# A helical minibinder on a plant cysteine proteinase inhibitor

The surface our binder covers is made of two loops and the strands beside them. One loop carries small hydrophobic residues, the other a tryptophan and a leucine, and the strands add a lysine, an arginine and more hydrophobic side chains. It belongs to a cysteine proteinase inhibitor from flowering plants.

Target sequence: MTGAISPGRKVGGRSEVKDVESNKDVQELGRFAVQEYNCQLQENHTTKEELLSFSKVVEAQRQVVAGLKYYMRVVTTVSHAEPEGHGKRVYDAVVVVKPWLGSRVLVSFEPVKGCKLRFA

Starting binder, 68 residues: NEEDDEEDDEEEEAERIFKRKMKKYLMRRYRIIRRIIIRLFGGAKSVRAKILIKILEKIMAIMMQRLQ

This is the structural model for those sequences.
């Protein structure tokens, strides 16, 4: 019995999405999240150099609510990023999808705190 | 004779077609049931209609998740 170290499996809860990087639907949701975030930045008169380019979703969890709620770890680059990709930024995005309405709503888009890329 | 490889590809394609058709069927059923709920309970802003639509949408989400 090895279930003692599985804290992410909550009751009625979030489940891992398998094969995230090849899951077209999840990748499109990550792209939507970045696009929506960029639109919000432009409405706040942010310069284009702060805009993000979607790269990929590397992890995702899904939860049934009155819709499908996706918790995604989204890799992006800043628009002025150097060719070697040092402008990499990682965000946690939450999107609620209701396919029966054709609805996608960005709930949150936050930088990953404590990211270890600098130290790893 | 390469029937084994083509049979596997055909099964994957048939599953995709089935899932696509089921998603469309479920979306049509959602629209019908939602319209009935709204008519029975006095409009989309009715508290009773909102509660029932949330239950319907949870059922839809469960079914859509299973079709992923």
């Amino acid at each position: 019995m090895t279930g003692a170290i599985s804290p992410g499996r909550k009751v009625g809860g979030r489940s891992e999405v398998k094969d995230v990087e090849s899951n077209k639907d999840v990748q499109e949701l990550g792209r939507f999240a970045v696009q929506e975030y960029n639109c919000q930045l432009q409405e706040n008169h942010t310069t284009k150099e702060e805009l993000l380019s979607f790269s990929k979703v590397v992890e995702a969890q899904r939860q049934v609510v009155a819709g499908l709620k996706y918790y995604m770890r989204v890799v992006t680059t800043v628009s002025h990023a150097e060719p070697e990709g040092h402008g990499k930024r990682v965000y946690d995005a939450v999107v609620v999808v209701k396919p029966w309405l054709g609805s996608r709503v960005l709930v949150s888009f936050e930088p990953v705190k404590g990211c270890k890329l600098r130290f790893a | 004779n390469e029937e084994d490889d083509e049979e596997d590809d055909e099964e994957e394609e048939a599953e995709r077609i089935f899932k696509r058709k089921m998603k469309k069927y479920l979306m049509r059923r959602y629209r019908i049931i939602r319209r009935i709920i709204i008519r029975l309970f006095g409009g989309a802003k009715s508290v009773r209609a909102k509660i029932l639509i949330k239950i319907l949408e949870k059922i839809m989400a469960i079914m859509m998740q299973r079709l992923q």

All structures and changes in binding here come from a computer model judging predicted interfaces, and none is measured.

The binder's first helix brings Met27 and Tyr30 to the loop carrying the target's Trp100. Its second helix sets Glu57, Met60, Ala61 and Met64 against that same tryptophan, while Lys58, Ile62 and Gln65 face the target's Val64 and Arg62. Each round mutates the best design so far, initially this one.

## Around the target's tryptophan

Round 1. Would changing Tyr30 to Met and Met60 to Trp make the binder hold the target less well?

Prediction: yes, far less well. The binder's Tyr30 lies against the target's Trp100 and Leu101, and its Met60 also touches Trp100. With one ring removed and a larger one added, the model cannot place the binder reliably. This round alone cannot divide the blame.

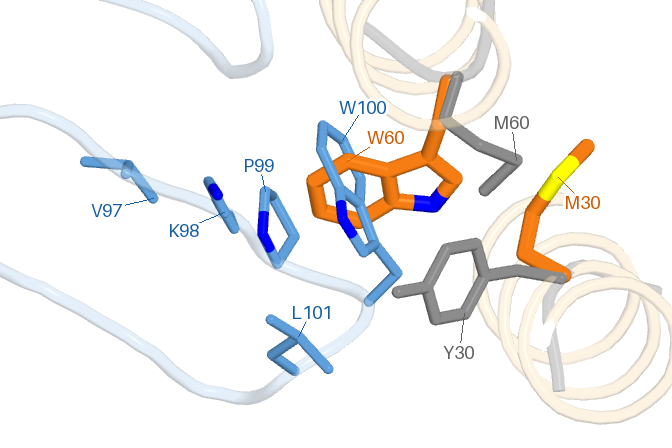
Tyr30 to Met and Met60 to Trp overlaid on the earlier pose near the target's Trp100 and Leu101, with old side chains gray, new ones orange and target residues blue. Only one of the repeated predictions is pictured each time, with dashes for its possible hydrogen bonds; the text goes by what most predictions agree on, which may be fewer bonds.

Round 2. Would binding be better or worse after Glu57 to Ile?

Prediction: much worse. Glu57 rests against the target's Ala66 and Trp100, forms a salt bridge with Lys98 and hydrogen-bonds to Trp100. Isoleucine can make neither polar interaction, which may be why no dependable complex emerges.

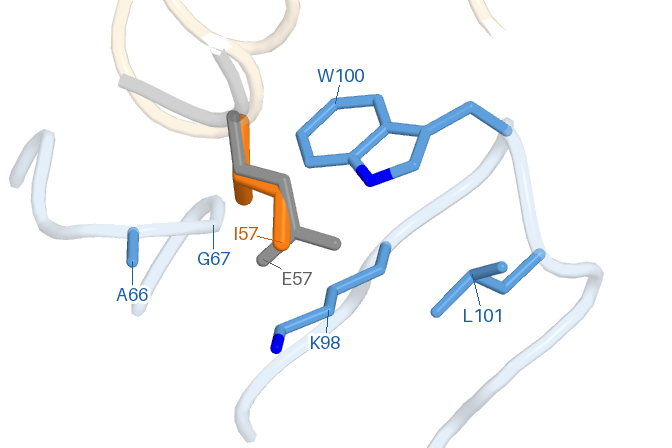
Glu57 to Ile on the earlier pose, with the target's Ala66, Lys98 and Trp100.

Round 3. Say we put in Glu57 to Pro. Gain, loss, or no real change?

Prediction: a large loss. The carboxylate is gone again, and the binder's position becomes uncertain. Proline also lacks the backbone hydrogen-bond donor a helix uses, so it may disturb the second helix too.

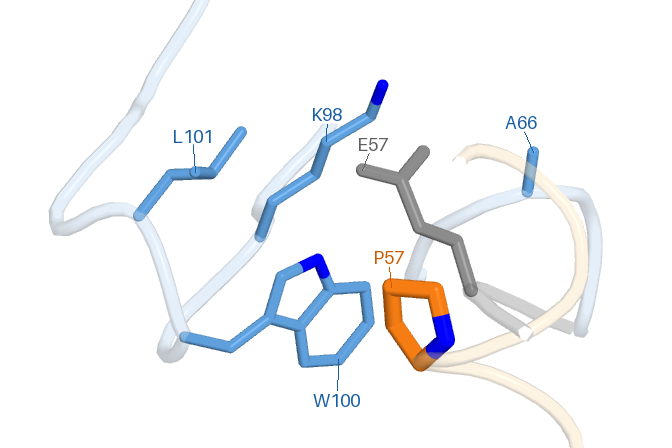
Glu57 to Pro on the earlier pose, near the target's Lys98 and Trp100.

## The binder's C-terminal end

Round 4. Would a Gln68 to Arg variant bind less well than the best design so far?

Prediction: yes, by a wide margin, with no trustworthy pose. The binder's Gln68 only grazes the target's Asp25, Arg62, Leu68 and Tyr70. A positive charge near Arg62 could be unwelcome, but such faint contacts hardly explain so large a drop.

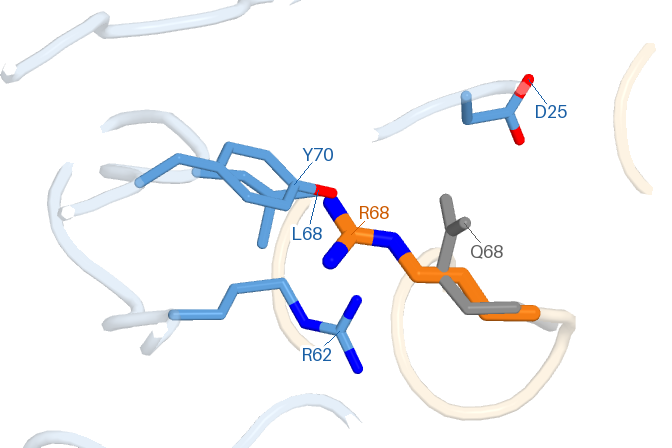
Gln68 to Arg on the earlier pose, with the target's Asp25, Arg62, Leu68 and Tyr70.

Round 5. Better or worse with Glu57 to Gly and Gln65 to Thr together?

Prediction: worse, and the model is unsure where the binder sits. Glycine has nothing to offer the target's Lys98 or Trp100, and threonine may be too short to keep Gln65's hydrogen bond to the target's Arg62. Either could contribute.

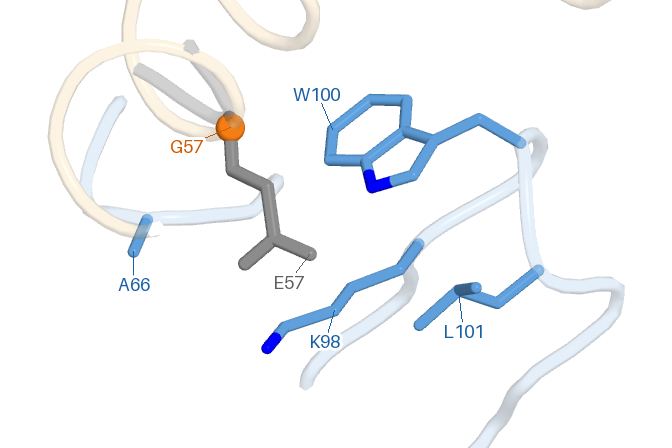
Glu57 to Gly on the earlier pose, beside the target's Ala66, Lys98 and Trp100.

## The first helix

Round 6. Suppose we change Met27 to Gln. Do we gain, lose, or stay level?

Prediction: we lose. Met27 leans on the target's Pro99 and Trp100. Glutamine has similar reach but ends in a polar amide, probably a poor partner for those rings, and the resulting pose is doubtful.

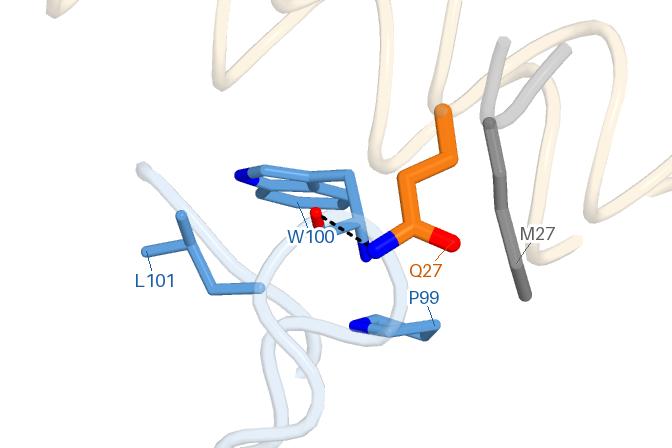
Met27 to Gln beside the target's Pro99, Trp100 and Leu101.

Round 7. Would Tyr30 to Phe weaken binding?

Prediction: yes, and the arrangement is no longer certain. Phenylalanine keeps the ring that meets the target's Trp100 and Leu101, dropping only the hydroxyl. That hydroxyl seems to matter, though the contacts show no hydrogen bond to the target to tell us why.

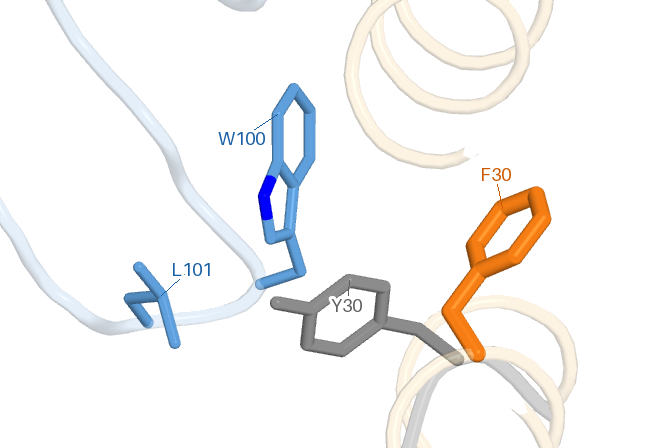
Tyr30 to Phe on the earlier pose, with the target's Trp100 and Leu101.

## Along the second helix

Round 8. Would the binder do better or worse after Ile62 to Leu?

Prediction: neither, it should be similar. Both side chains sit against the target's Val64, which appears content with either hydrophobic shape. We keep Ile62.

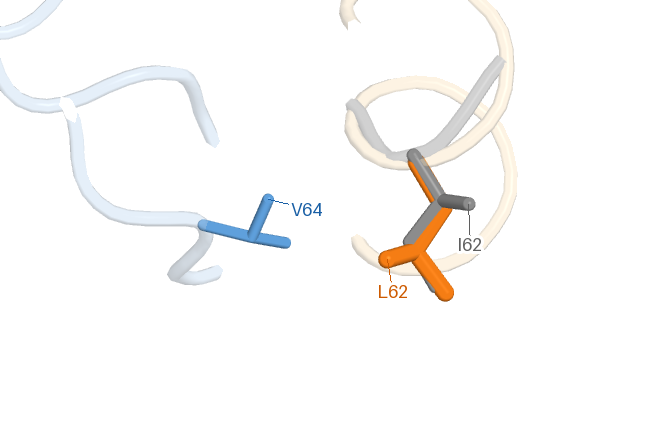
Ile62 to Leu next to the target's Val64.

Round 9. Say we try Glu57 to Leu. Gain, loss, or no real change?

Prediction: a large loss, with no convincing complex. Leucine suits a helix well, so helix strain is an unlikely common cause of the losses here. The missing carboxylate, partner to the target's Lys98 and Trp100, fits them all.

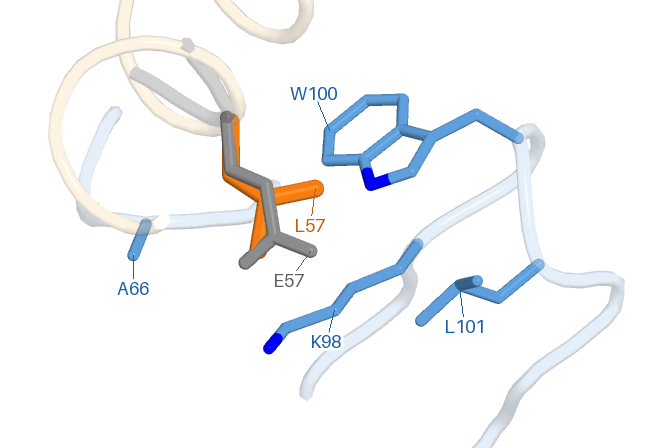
Glu57 to Leu on the earlier pose, facing the target's Lys98 and Trp100.

Round 10. Would Met60 to Trp, on its own, bind less well?

Prediction: yes, far less well, and without a settled pose. Flexible methionine can mould itself to the target's Trp100, whereas a rigid double ring probably crowds it. This mutation is enough to produce a loss like round 1's, leaving the effect of Tyr30 to Met unknown.

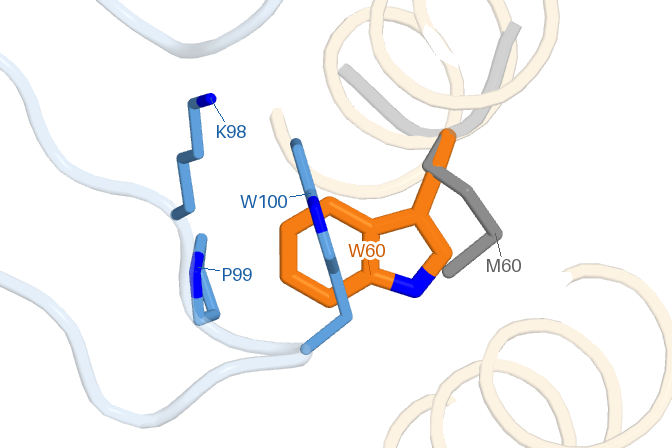
Met60 to Trp on the earlier pose, by the target's Lys98, Pro99 and Trp100.

## Where both helices meet the target's loops

Round 11. Is binding better or worse after Tyr30 to Asn?

Prediction: worse, with the binder's placement in doubt. Asparagine is polar but short, and presumably cannot cover the target's Trp100 and Leu101 as tyrosine does.

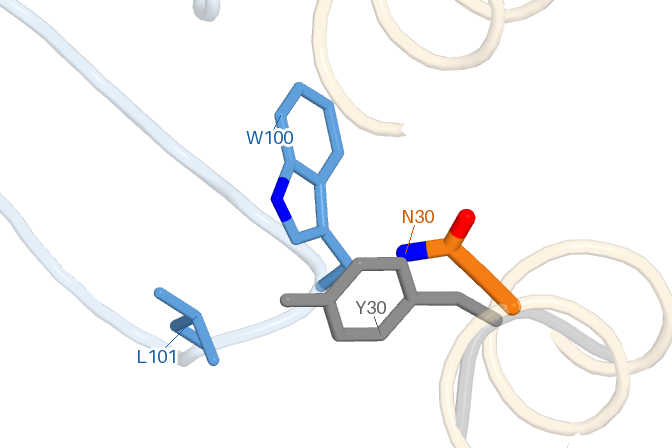
Tyr30 to Asn on the earlier pose, opposite the target's Trp100 and Leu101.

Round 12. Imagine we introduce Lys58 to Ile. Gain, loss, or much the same?

Prediction: a gain. Lys58 touches the target's Val64, while the new isoleucine settles against Ala66. This stretch of the target is hydrophobic, so a compact nonpolar side chain plausibly suits it better than a long charged one. Ile58 is carried forward in the new best design so far.

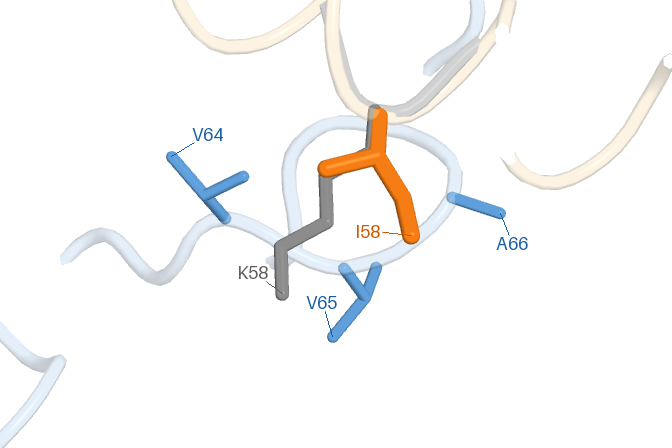
Lys58 to Ile along the target's Val64, Val65 and Ala66.

Round 13. Would adding Tyr30 to Trp make that design bind less well?

Prediction: yes, much less well, and no reliable pose remains. The larger ring may not fit against the target's Trp100 and Leu101. Phenylalanine, asparagine and tryptophan all fall short, suggesting that tyrosine's particular shape and hydroxyl both count.

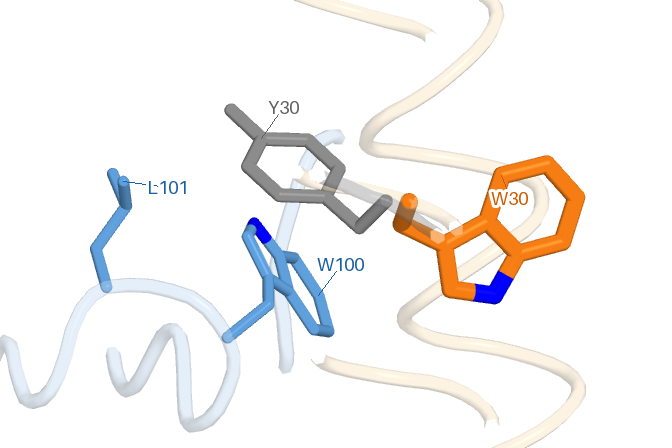
Tyr30 to Trp on the earlier pose, against the target's Trp100 and Leu101.

Round 14. With Ile58 in place, is Glu57 to Ile better or worse?

Prediction: much worse, as before. In this design Glu57 lies along the target's Lys98 as well as pairing with its charge. Without the glutamate the model again cannot seat the binder, so the new neighbour evidently does not compensate.

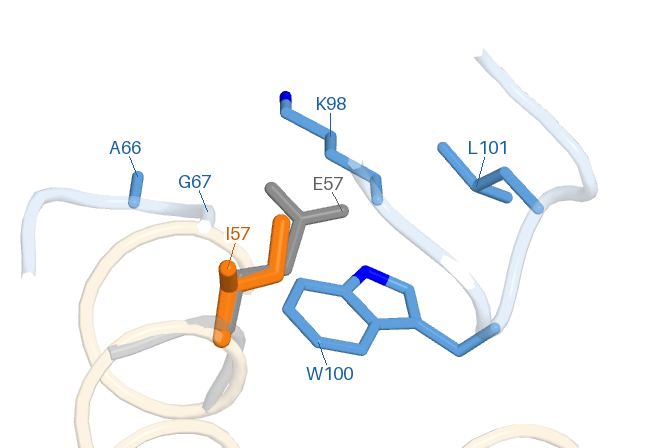
Glu57 to Ile on the earlier pose, among the target's Ala66, Gly67, Lys98 and Trp100.

Round 15. Say we make Met27 to Thr. Gain, loss, or no real change?

Prediction: a gain. Threonine keeps the contact with the target's Trp100 and gives up the one with Pro99, so the contacts alone do not explain it. Perhaps a short side chain fits more easily here, without pushing a polar group as far out as glutamine does. Thr27 joins Ile58 in the best design so far.

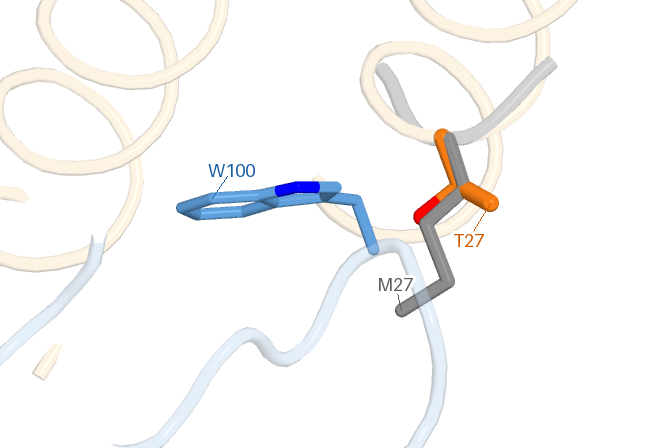
Met27 to Thr beside the target's Trp100, with the old binder laid onto the new pose.

Round 16. Would a Met60 to Val variant bind less well than this design?

Prediction: yes. Valine still touches the target's Trp100, but it is shorter and less comfortable in a helix. With tryptophan also losing here, methionine's intermediate size and flexibility look like the better match.

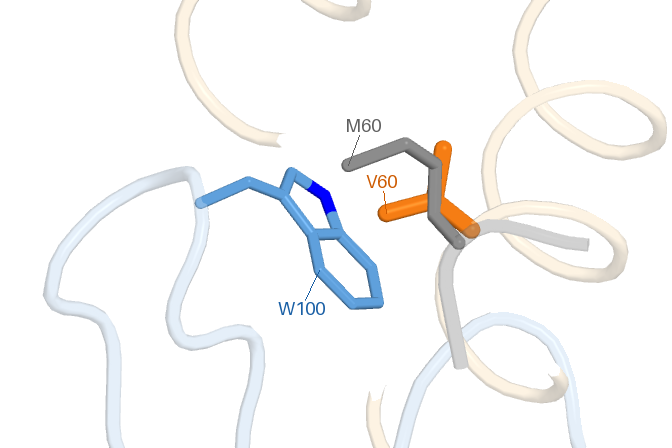
Met60 to Val next to the target's Trp100.

Round 17. Better or worse after Glu57 to Gly alone?

Prediction: far worse, with no credible pose. In the current design Glu57 shows no hydrogen bond to the target's Trp100, yet it still packs there and against Ala66, and keeps its salt bridge to Lys98. Glycine surrenders all of that, suggesting the glutamate matters even without the hydrogen bond.

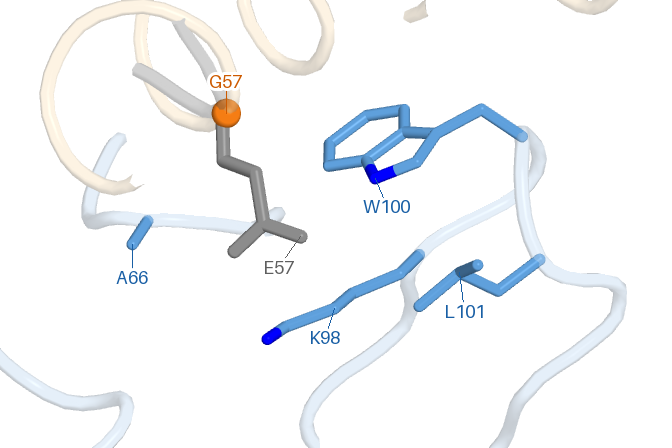
Glu57 to Gly on the earlier pose, near the target's Ala66, Lys98 and Trp100.

## Toward the target's strands

Round 18. Suppose we combine Met60 to Leu with Gln65 to Tyr. Gain, loss, or no real change?

Prediction: a large loss. Leu60 still meets the target's Trp100. Tyr65 trades glutamine's hydrogen bond to the target's Arg62 for one to Ser15, and lies against Arg62, Val64 and Leu68. But the binder shifts: its Glu57 leaves the target's Ala66, its Ala61 leaves Leu68, and its Ile62 leaves Val64. The new contacts apparently do not repay these losses, though neither mutation can be singled out.

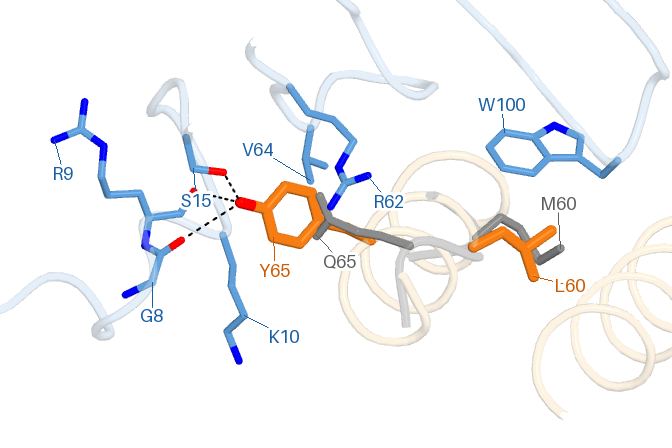
Gln65 to Tyr and Met60 to Leu, with the target's Ser15, Arg62, Val64 and Trp100.

Round 19. Would Lys54 to Glu together with Gln65 to Leu bind less well than the best design so far?

Prediction: no, it would bind better. Position 54 only brushes the target's Ala66, before and after. Leu65 stays against the target's Arg62 but loses glutamine's hydrogen bond and its contact with Leu68, while the binder's Gln68 now hydrogen-bonds to Arg62. The arginine may benefit from this division of packing and polar roles, but the charge reversal at 54 could also help. Both mutations are kept.

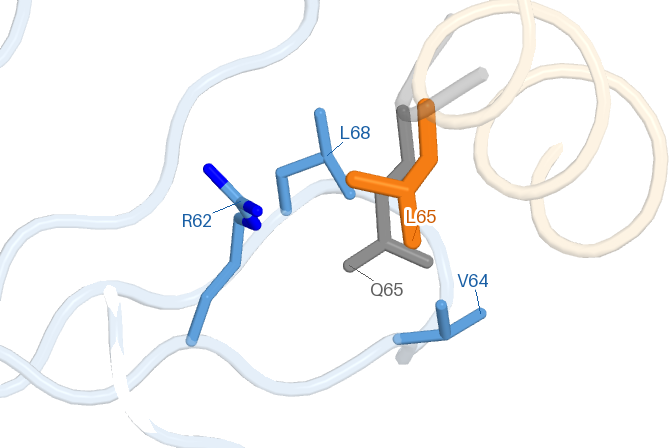
Gln65 to Leu with the target's Arg62, Val64 and Leu68.

## What this target wants from a binder

The best design overall carries Met27 to Thr, Lys54 to Glu, Lys58 to Ile and Gln65 to Leu. Its modelled interface is confident, and it is predicted to bind far better than the start.

Final sequence: NEEDDEEDDEEEEAERIFKRKMKKYLTRRYRIIRRIIIRLFGGAKSVRAKILIEILEIIMAIMMLRLQ

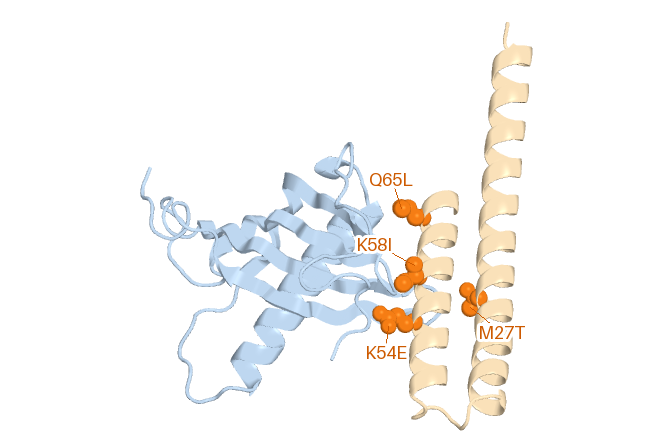
The whole final complex, target pale blue and binder pale orange, with side chains that differ from the start as orange spheres.

The predictions favor a binder that surrounds the target's Trp100. Glutamate at binder position 57 packs against it, hydrogen-bonds to it and pairs with the target's Lys98, and every replacement tried loses. Tyrosine is preferred at 30, flexible methionine at 60 and short threonine at 27. The binder's Ala61 and Met64 also touch the tryptophan, but are never varied.

Opposite the target's Ala66 and Val64, the predictions favor medium hydrophobic side chains: isoleucine at 58, and isoleucine or leucine at 62. At the target's Arg62 they favor Leu65 for packing with Gln68 as the hydrogen-bond partner, although Leu65 is tested only alongside Glu54.

They argue against removing the carboxylate at 57, crowding Trp100 with a tryptophan at 30 or 60, shortening 60 to valine, placing glutamine at 27 or arginine at 68, and buying new contacts at the cost of shifting the second helix.